# Mutating a minibinder against the ribonuclease P protein component

The target is the ribonuclease P protein component from Gammaproteobacteria.

Target sequence: MSPKSGENAPCRFPKTARLGTAADFRRVFARPVRSTDDYFTVQALSGHAGRARLGLAIAKRHVRRAVDRNRLKRIAREVFRHEQMRLAGIDFVVSARAPAATAQRQILAESLRQHFERLHGRIDRTDPQARRGARTSQPR

Starting binder sequence: MSEEDKSLLRFMKVLAQVMLEDYGPEEETDFGMYDDDDEWVEFDSEEMKKIMREFIKEVFGVEQ

Computed backbone of the complex, before any changes:
């Protein structure tokens, strides 16, 4: 069974990701670009063709309650979906800082939106592949 | 290796870099991503800790 079936999503890394991840990180150390404000640190790295992807890493010591962490995941998802077509080819990871746990939704959303836009602009200037989009560049 | 596997490995690299730079491998963290169907995929924190410890040892050498 491939580790990429939908069932490997809930709680586990696939075996291939575990083994390959260590070797890949040793050989290829890439430096993502970073943007930080009071509520979030967001990092981005380009290097694939396809839809933009959103990951989150929310430390429990910054956001203690699970309900608050789930709220932040949901807010980030909503903001990201509105921008996802424009951000194609980029992976984003959002880390929450303690003030995000109690901030209003509109403040959090605007913060995230500004991070995505800022990082997109930086990657666009330094990585031409991030500007390409998904159209005829993949004719197969 | 499939194109999907390669794509996942690149994303895991970004996640690992965030964890190494901001939290360290022992931090208790909700960790995951949204998949193509918009469903939250949570990664096992114990599995991630093992990967991070191996990664620190291999990449950063004696400093870790």
């Amino acid at each position: 069974m491939s580790p990429k079936s939908g069932e490997n999503a809930p709680c586990r890394f696939p075996k291939t990701a575990r083994l390959g991840t260590a070797a890949d990180f040793r050989r290829v150390f890439a430096r993502p670009v970073r943007s930080t404000d009071d509520y979030f640190t967001v990092q981005a790295l380009s290097g694939h063709a396809g839809r933009a992807r959103l990951g989150l890493a929310i430390a429990k010591r910054h956001v203690r309650r699970a309900v608050d962490r789930n709220r932040l995941k949901r807010i980030a998802r909503e903001v990201f979906r509105h921008e996802q077509m424009r951000l194609a080819g980029i992976d984003f990871v959002v880390s929450a800082r303690a003030p995000a746990a109690t901030a209003q939704r509109q403040i959090l959303a605007e913060s995230l939106r500004q991070h995505f836009e800022r990082l997109h602009g930086r990657i666009d200037r330094t990585d031409p592949q991030a500007r390409r989009g998904a159209r005829t560049s993949q004719p197969r | 290796m499939s194109e999907e596997d390669k794509s996942l490995l690149r994303f895991m690299k970004v996640l690992a870099q965030v964890m190494l730079e901001d939290y360290g491998p022992e931090e208790e963290t909700d960790f995951g991503m949204y998949d193509d169907d918009d469903e939250w995929v949570e990664f096992d924190s114990e599995e991630m800790k093992k990967i991070m410890r191996e990664f620190i040892k291999e990449v950063f050498g004696v400093e870790q």

Every structure here is a computed model, and every statement about binding is a prediction drawn from it, not a measurement.

1. We begin with M33->Q and F55->R, and compute weaker binding than for the starting design, our first template. In that design, strand residue M33 rests against target R53, and F55, in the second helix, against target F25. The variant has no reliable pose. Replacing two hydrophobic contacts with polar side chains is a plausible cause, though we cannot separate the mutations. The template, always our best design so far, stays as it is.

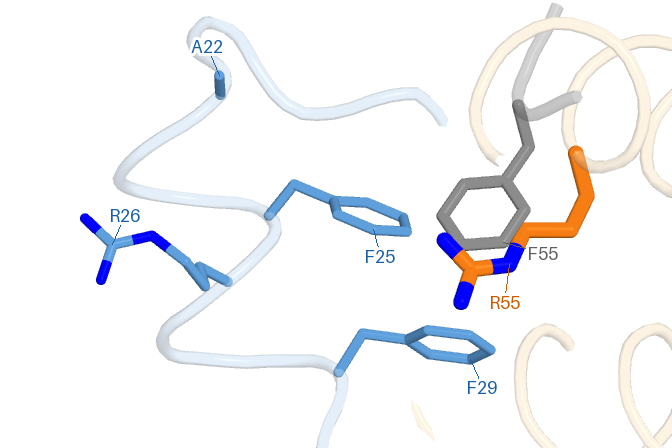
F55->R near target F25, R26 and F29, with the old side chain in gray, the new one in orange and target residues in blue. Throughout, dashed lines are the polar contacts of just the one model drawn; the text follows the consensus of the predictions, so the two can differ.

2. If the binder takes on M12->V and E21->A, its engagement with the target will likely be preserved. Both sit in the first helix. Position 12 trades target F13 for target L19, one hydrophobic partner for another, while alanine gives up the salt bridge to target R34. That bridge seems dispensable here, but with no clear gain we keep the template.

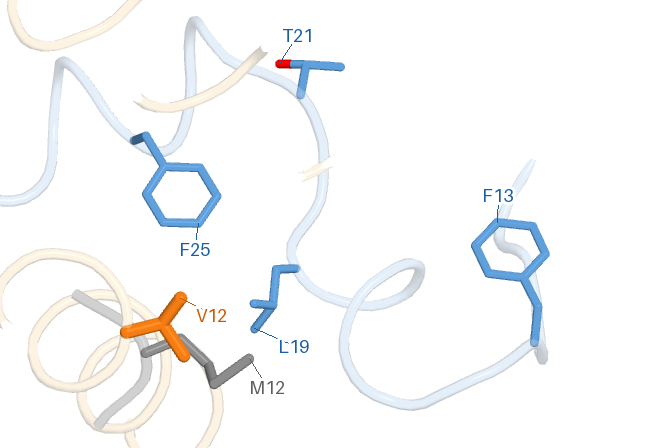
M12->V beside target F13, L19 and F25.

3. For the variant with D30->K and E47->Y, predicted affinity falls. Binder D30, in the first strand, pairs its backbone with target I58 and forms salt bridges with target R69 and K73. Binder E47, in the second helix, only grazes target F13. The variant cannot be placed with confidence, so we can only infer that lysine is repelled by the two basic residues. Neither mutation is kept.

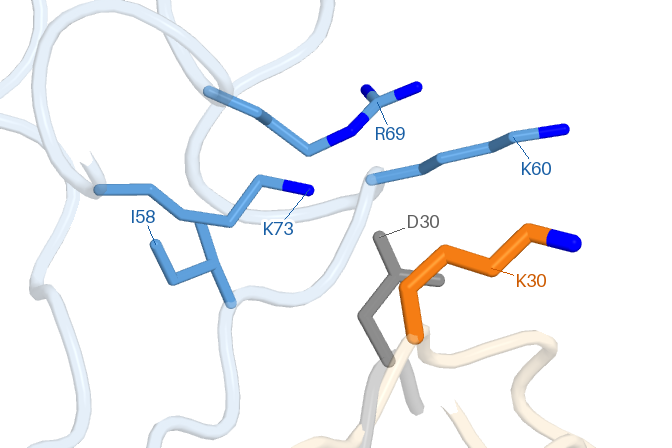
D30->K with target I58, K60, R69 and K73.

4. With V14->L and D30->E, binding probably improves. In the first helix, the larger leucine keeps target V93 and touches target P32 in place of L45. Glutamate retains the backbone bond to target I58 and both salt bridges, though it no longer lies against target K73. Extra reach may help at either position, and both mutations enter the template.

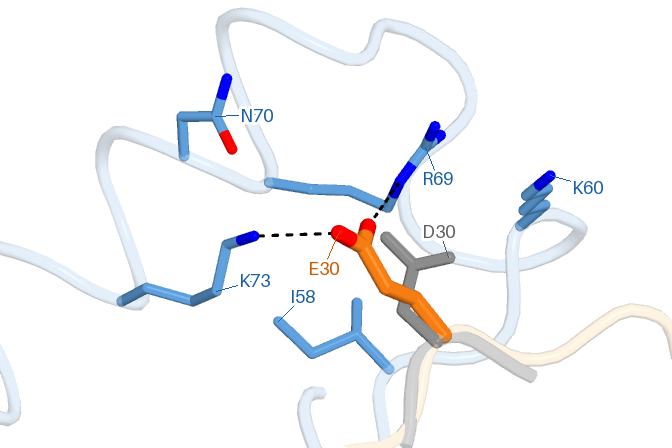
D30->E among target I58, R69, N70 and K73.

5. Incorporating Q17->N and E30->D is expected to reduce affinity. Helix residue Q17 lies against target F29 in the template, whereas the shorter asparagine only brushes target P32 and Q43. Aspartate still makes both salt bridges, so their loss is not the explanation. The binder shifts, and its F43 and V59 leave target C11 and F25. Either shortening could be responsible, and we discard both.

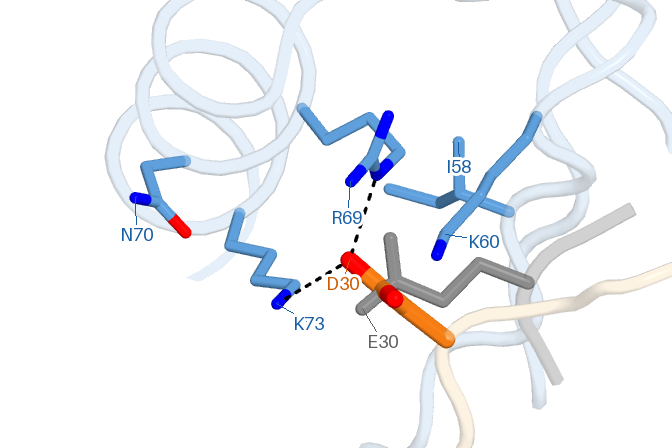
E30->D facing target I58, R69 and K73.

6. Q17->M with E28->M, against the template: far weaker predicted binding. Loop residue E28 lies along target K60, with a hydrogen bond joining their backbones. Methionine loses that bond and meets target A57 instead, while binder position 17 moves from target F29 to P32. The pose changes, and the salt bridge from binder D22 to target R34 breaks. A hydrophobic residue may pull this loop out of register. The template stands.

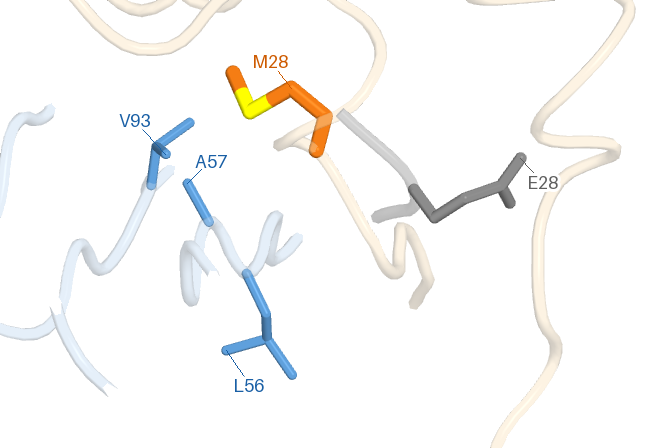
E28->M near target L56, A57 and V93, with the old binder laid onto the new pose.

7. For G32->A and M33->Y, we compute tighter binding. Both are in the first strand, where alanine keeps the backbone bond to target L56. Tyrosine gives up methionine's contact with target R53 and only skims target L54 and G55. These local contacts do not explain the gain, but the binder also shifts, bringing its K6 into a salt bridge with target D24 and its L9 onto target V28. Replacing glycine may stiffen the strand as well. This variant becomes the template.

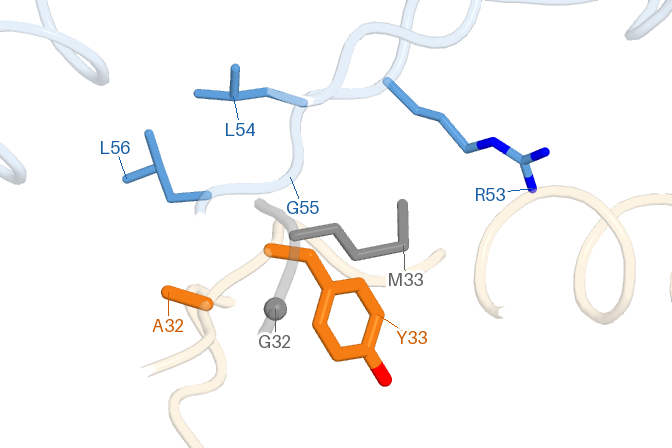
G32->A and M33->Y alongside target R53, L54, G55 and L56.

8. If the binder takes on I51->Q and V62->I, its engagement will likely be impaired. Glutamine, in the second helix, reaches target F13, where the template's isoleucine has no stable contact. Position 62, in the tail, has no steady partner either way. The binder moves, gaining contacts with target H48 but losing those from its K6 to target D24 and its K13 to target F29. That exchange may be unfavorable, and we retain the template.

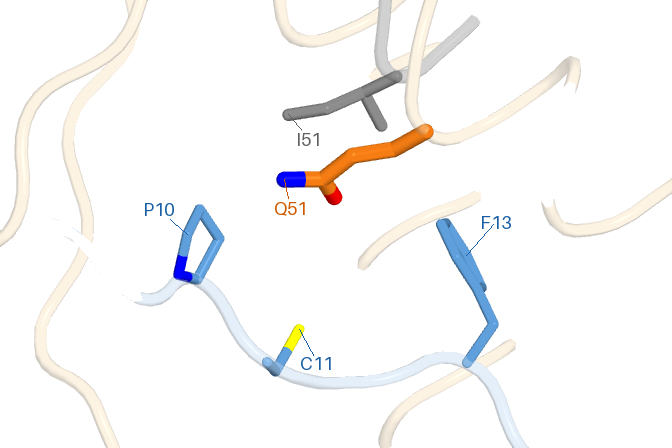
I51->Q beside target P10, C11 and F13.

9. For the variant with D5->E and V62->I, modelled affinity stays about level. Neither position 5, early in the first helix, nor position 62 holds a steady target contact before or after. Conservative changes with no partner plausibly matter little. This also hints that I51->Q accounts for the previous variant's loss, at least on this template. We carry neither mutation forward.

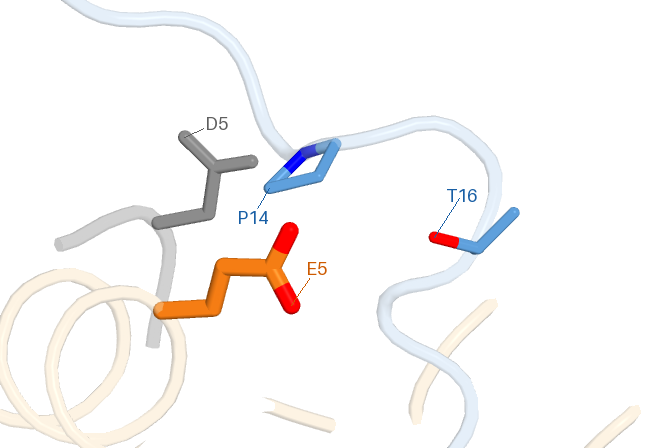
D5->E near target P14 and T16.

10. With F11->W, F31->Y, A32->S and E58->K, binding probably deteriorates. Tryptophan, in the first helix, still covers target R53, L54 and G55, and swaps target D91 for V93. The two strand positions keep their contacts with target A57 and L56, while position 58 loses only glancing ones. Nearby, binder S7 loses its backbone hydrogen bond to target R53. The bulkier ring might displace the helix, but four mutations leave the cause open. The template is unchanged.

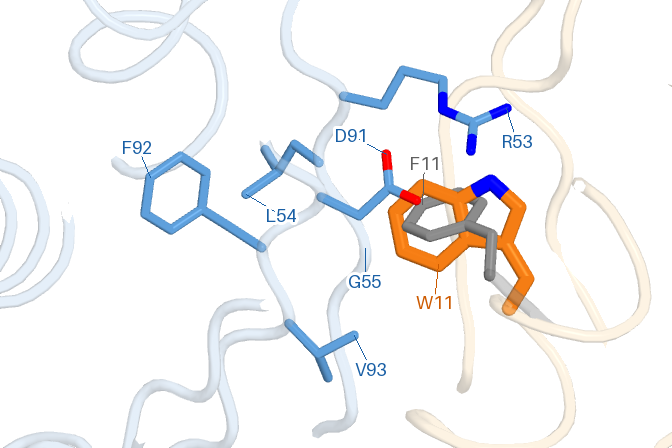
F11->W with target R53, L54, G55, D91 and V93.

11. Incorporating L8->Y, L15->D, E21->Q and E58->Y is predicted to reduce affinity. The tyrosines, one on each helix, add contacts: Y8 with target R12 and F13, and Y58 with target A17, R18 and L19. Binder Q21 hardly reaches target R34. Binder L15, however, covers target G55 and V93, and aspartate keeps only the latter. Putting a charge against that valine may cost more than the tyrosines return. We set all four aside.

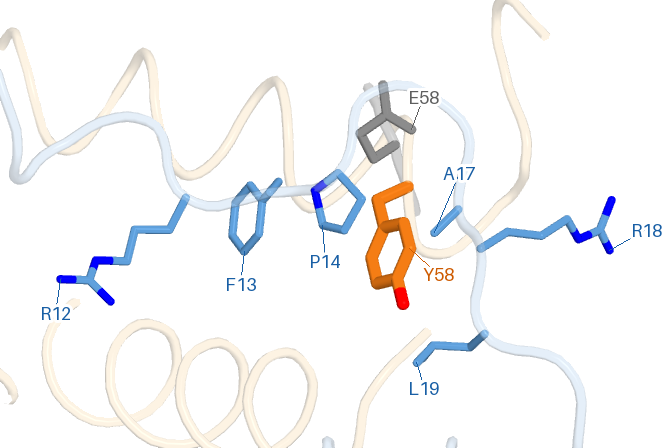
E58->Y near target P14, A17, R18 and L19.

12. Y23->N with E27->D, against the template: weaker in the prediction. At the end of the first helix, Y23 nestles against target A57, I58, A59 and H62 and hydrogen-bonds to the backbone of target A57 and A96. Asparagine keeps none of this. In the adjoining loop, aspartate still touches target R61 but loses the bond to its backbone and the contact with target A59. Both replacements look too short for their sites, and neither is kept.

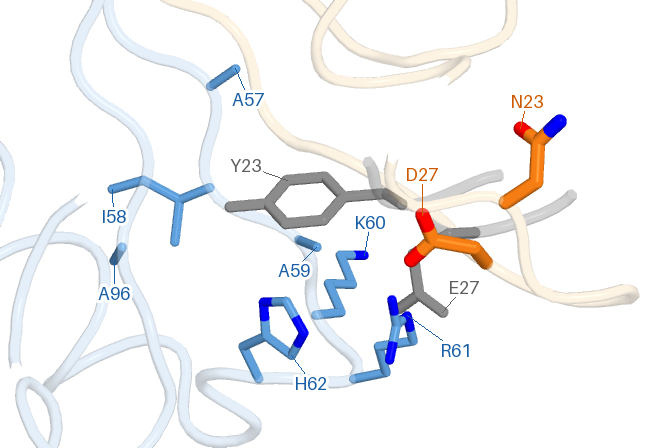
Y23->N and E27->D with target A57, A59, R61, H62 and A96.

13. For E28->Y and F55->M, we compute far weaker binding. Tyrosine loses the backbone bond, packing and salt bridge that E28 makes with target K60, and settles on target A57. In the second helix, position 55 moves from target V28 and F29 to F13. The loop behaves as it does in variant 6, which strengthens the case against a large hydrophobic residue at 28, although neither variant isolates it. We stay with the template.

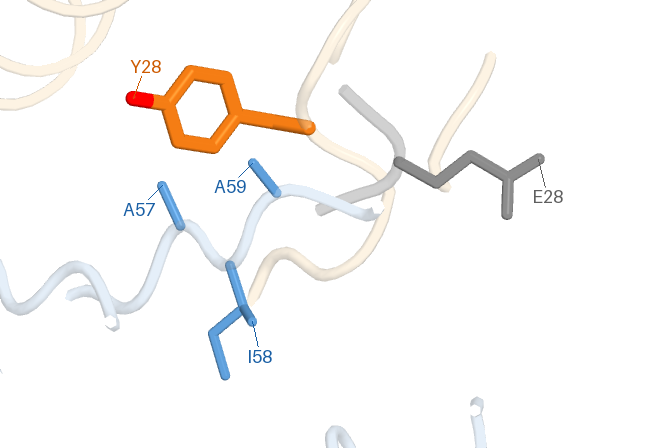
E28->Y near target A57, I58 and A59, with the old binder superimposed on the new pose.

14. If the binder takes on D5->E, F11->M, I51->Q and E54->K, its engagement will likely be enhanced. Methionine keeps target R53, L54 and G55 and exchanges target D91 for V93. Tryptophan has those same partners in variant 10, so any advantage may lie in methionine's slimmer, more flexible shape. Binder E5 now meets target P14, and Q51 meets target C11 and F13 as position 54 lets go of F13. D5->E and I51->Q both appear earlier in variants with no gain, so their effects may depend on their companions. All four enter the template.

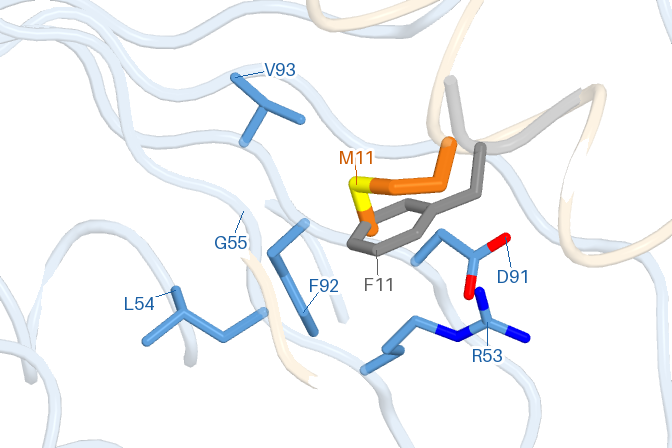
F11->M against target R53, L54, G55, D91 and V93.

15. For the variant with L15->V and E30->S, predicted affinity falls sharply. Valine, in the first helix, keeps target V93 but no longer reaches target G55. Serine preserves the strand's backbone bond to target I58 but loses the salt bridges to target R69 and K73, along with glutamate's packing. Backbone pairing alone seems insufficient at this basic patch, though the smaller residue at 15 may share the blame. We keep neither.

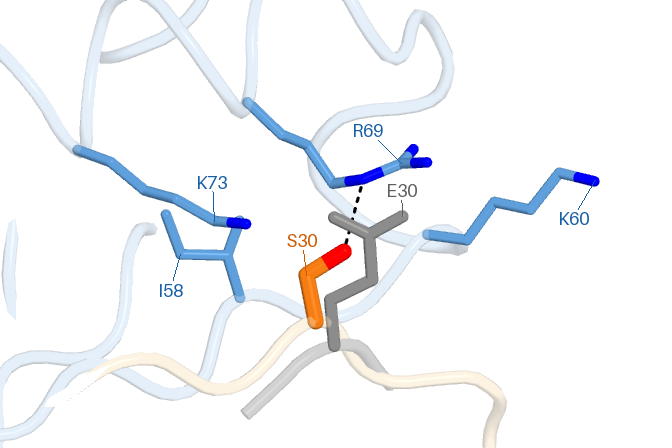
E30->S facing target I58, K60, R69 and K73.

16. With S7->A and E28->Q, binding probably remains much the same. Alanine removes a hydrogen bond from the first helix to target R53. Glutamine gives up the salt bridge to target K60 but still lies against it and keeps the backbone bond. Set beside variants 6 and 13, this suggests that backbone pairing matters more than charge at position 28. The template is retained.

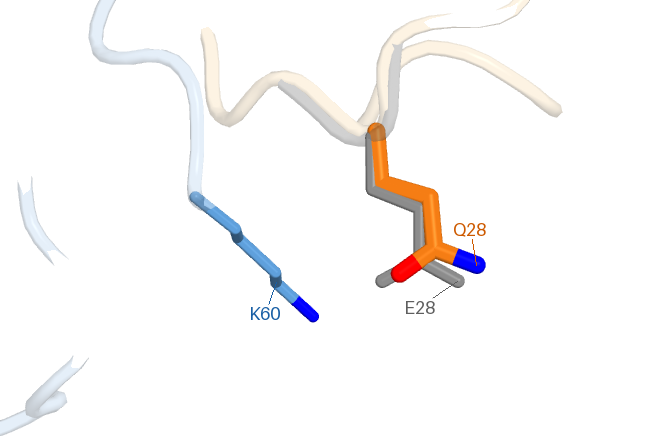
E28->Q beside target K60.

The best design overall is variant 14, which has a confidently modelled interface and is predicted to bind far better than the starting design. It carries D5->E, F11->M, V14->L, D30->E, G32->A, M33->Y, I51->Q and E54->K.

Final binder sequence: MSEEEKSLLRMMKLLAQVMLEDYGPEEETEFAYYDDDDEWVEFDSEEMKKQMRKFIKEVFGVEQ

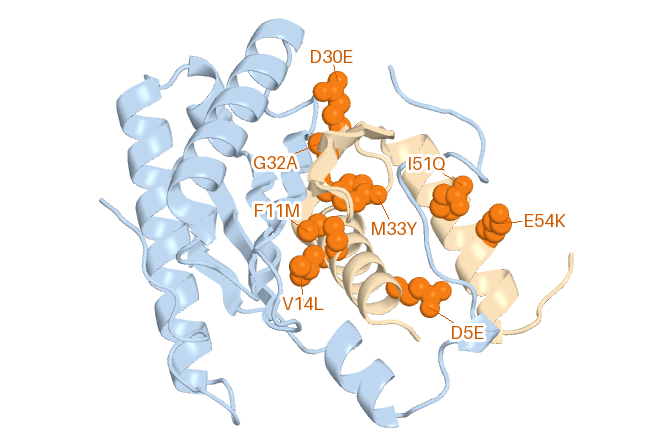
The final complex, with the target in pale blue, the binder in pale orange and side chains that differ from the start as orange spheres.

So what does this target want? Every variant combines mutations, so preferences at single positions are inferences. The predictions favor a binder whose loop and first strand pair with the target's backbone, through binder positions 28, 30, 32 and 34 against target K60, I58, L56 and L54. At 28 they favor a long polar side chain, glutamate or glutamine. At 30 they favor an acid facing target R69 and K73, with glutamate in the better designs. Alanine at 32 and tyrosine at 33 are favored as a pair.

On the first helix, the predictions favor medium-sized hydrophobic side chains around target V93, namely M11, L14 and L15, and a tyrosine at 23 that reaches the target's backbone. The second helix covers target F13 with M48, Q51, M52 and F55. Binder positions 7, 12 and 21 appear more forgiving.

The changes to avoid, going by these predictions, are large hydrophobic residues at 28, loss or reversal of the charge at 30, and a charged or smaller residue at 15. With less certainty, the predictions also argue against shortening 23 and 27, enlarging 11 to tryptophan, or giving up the phenylalanine at 55.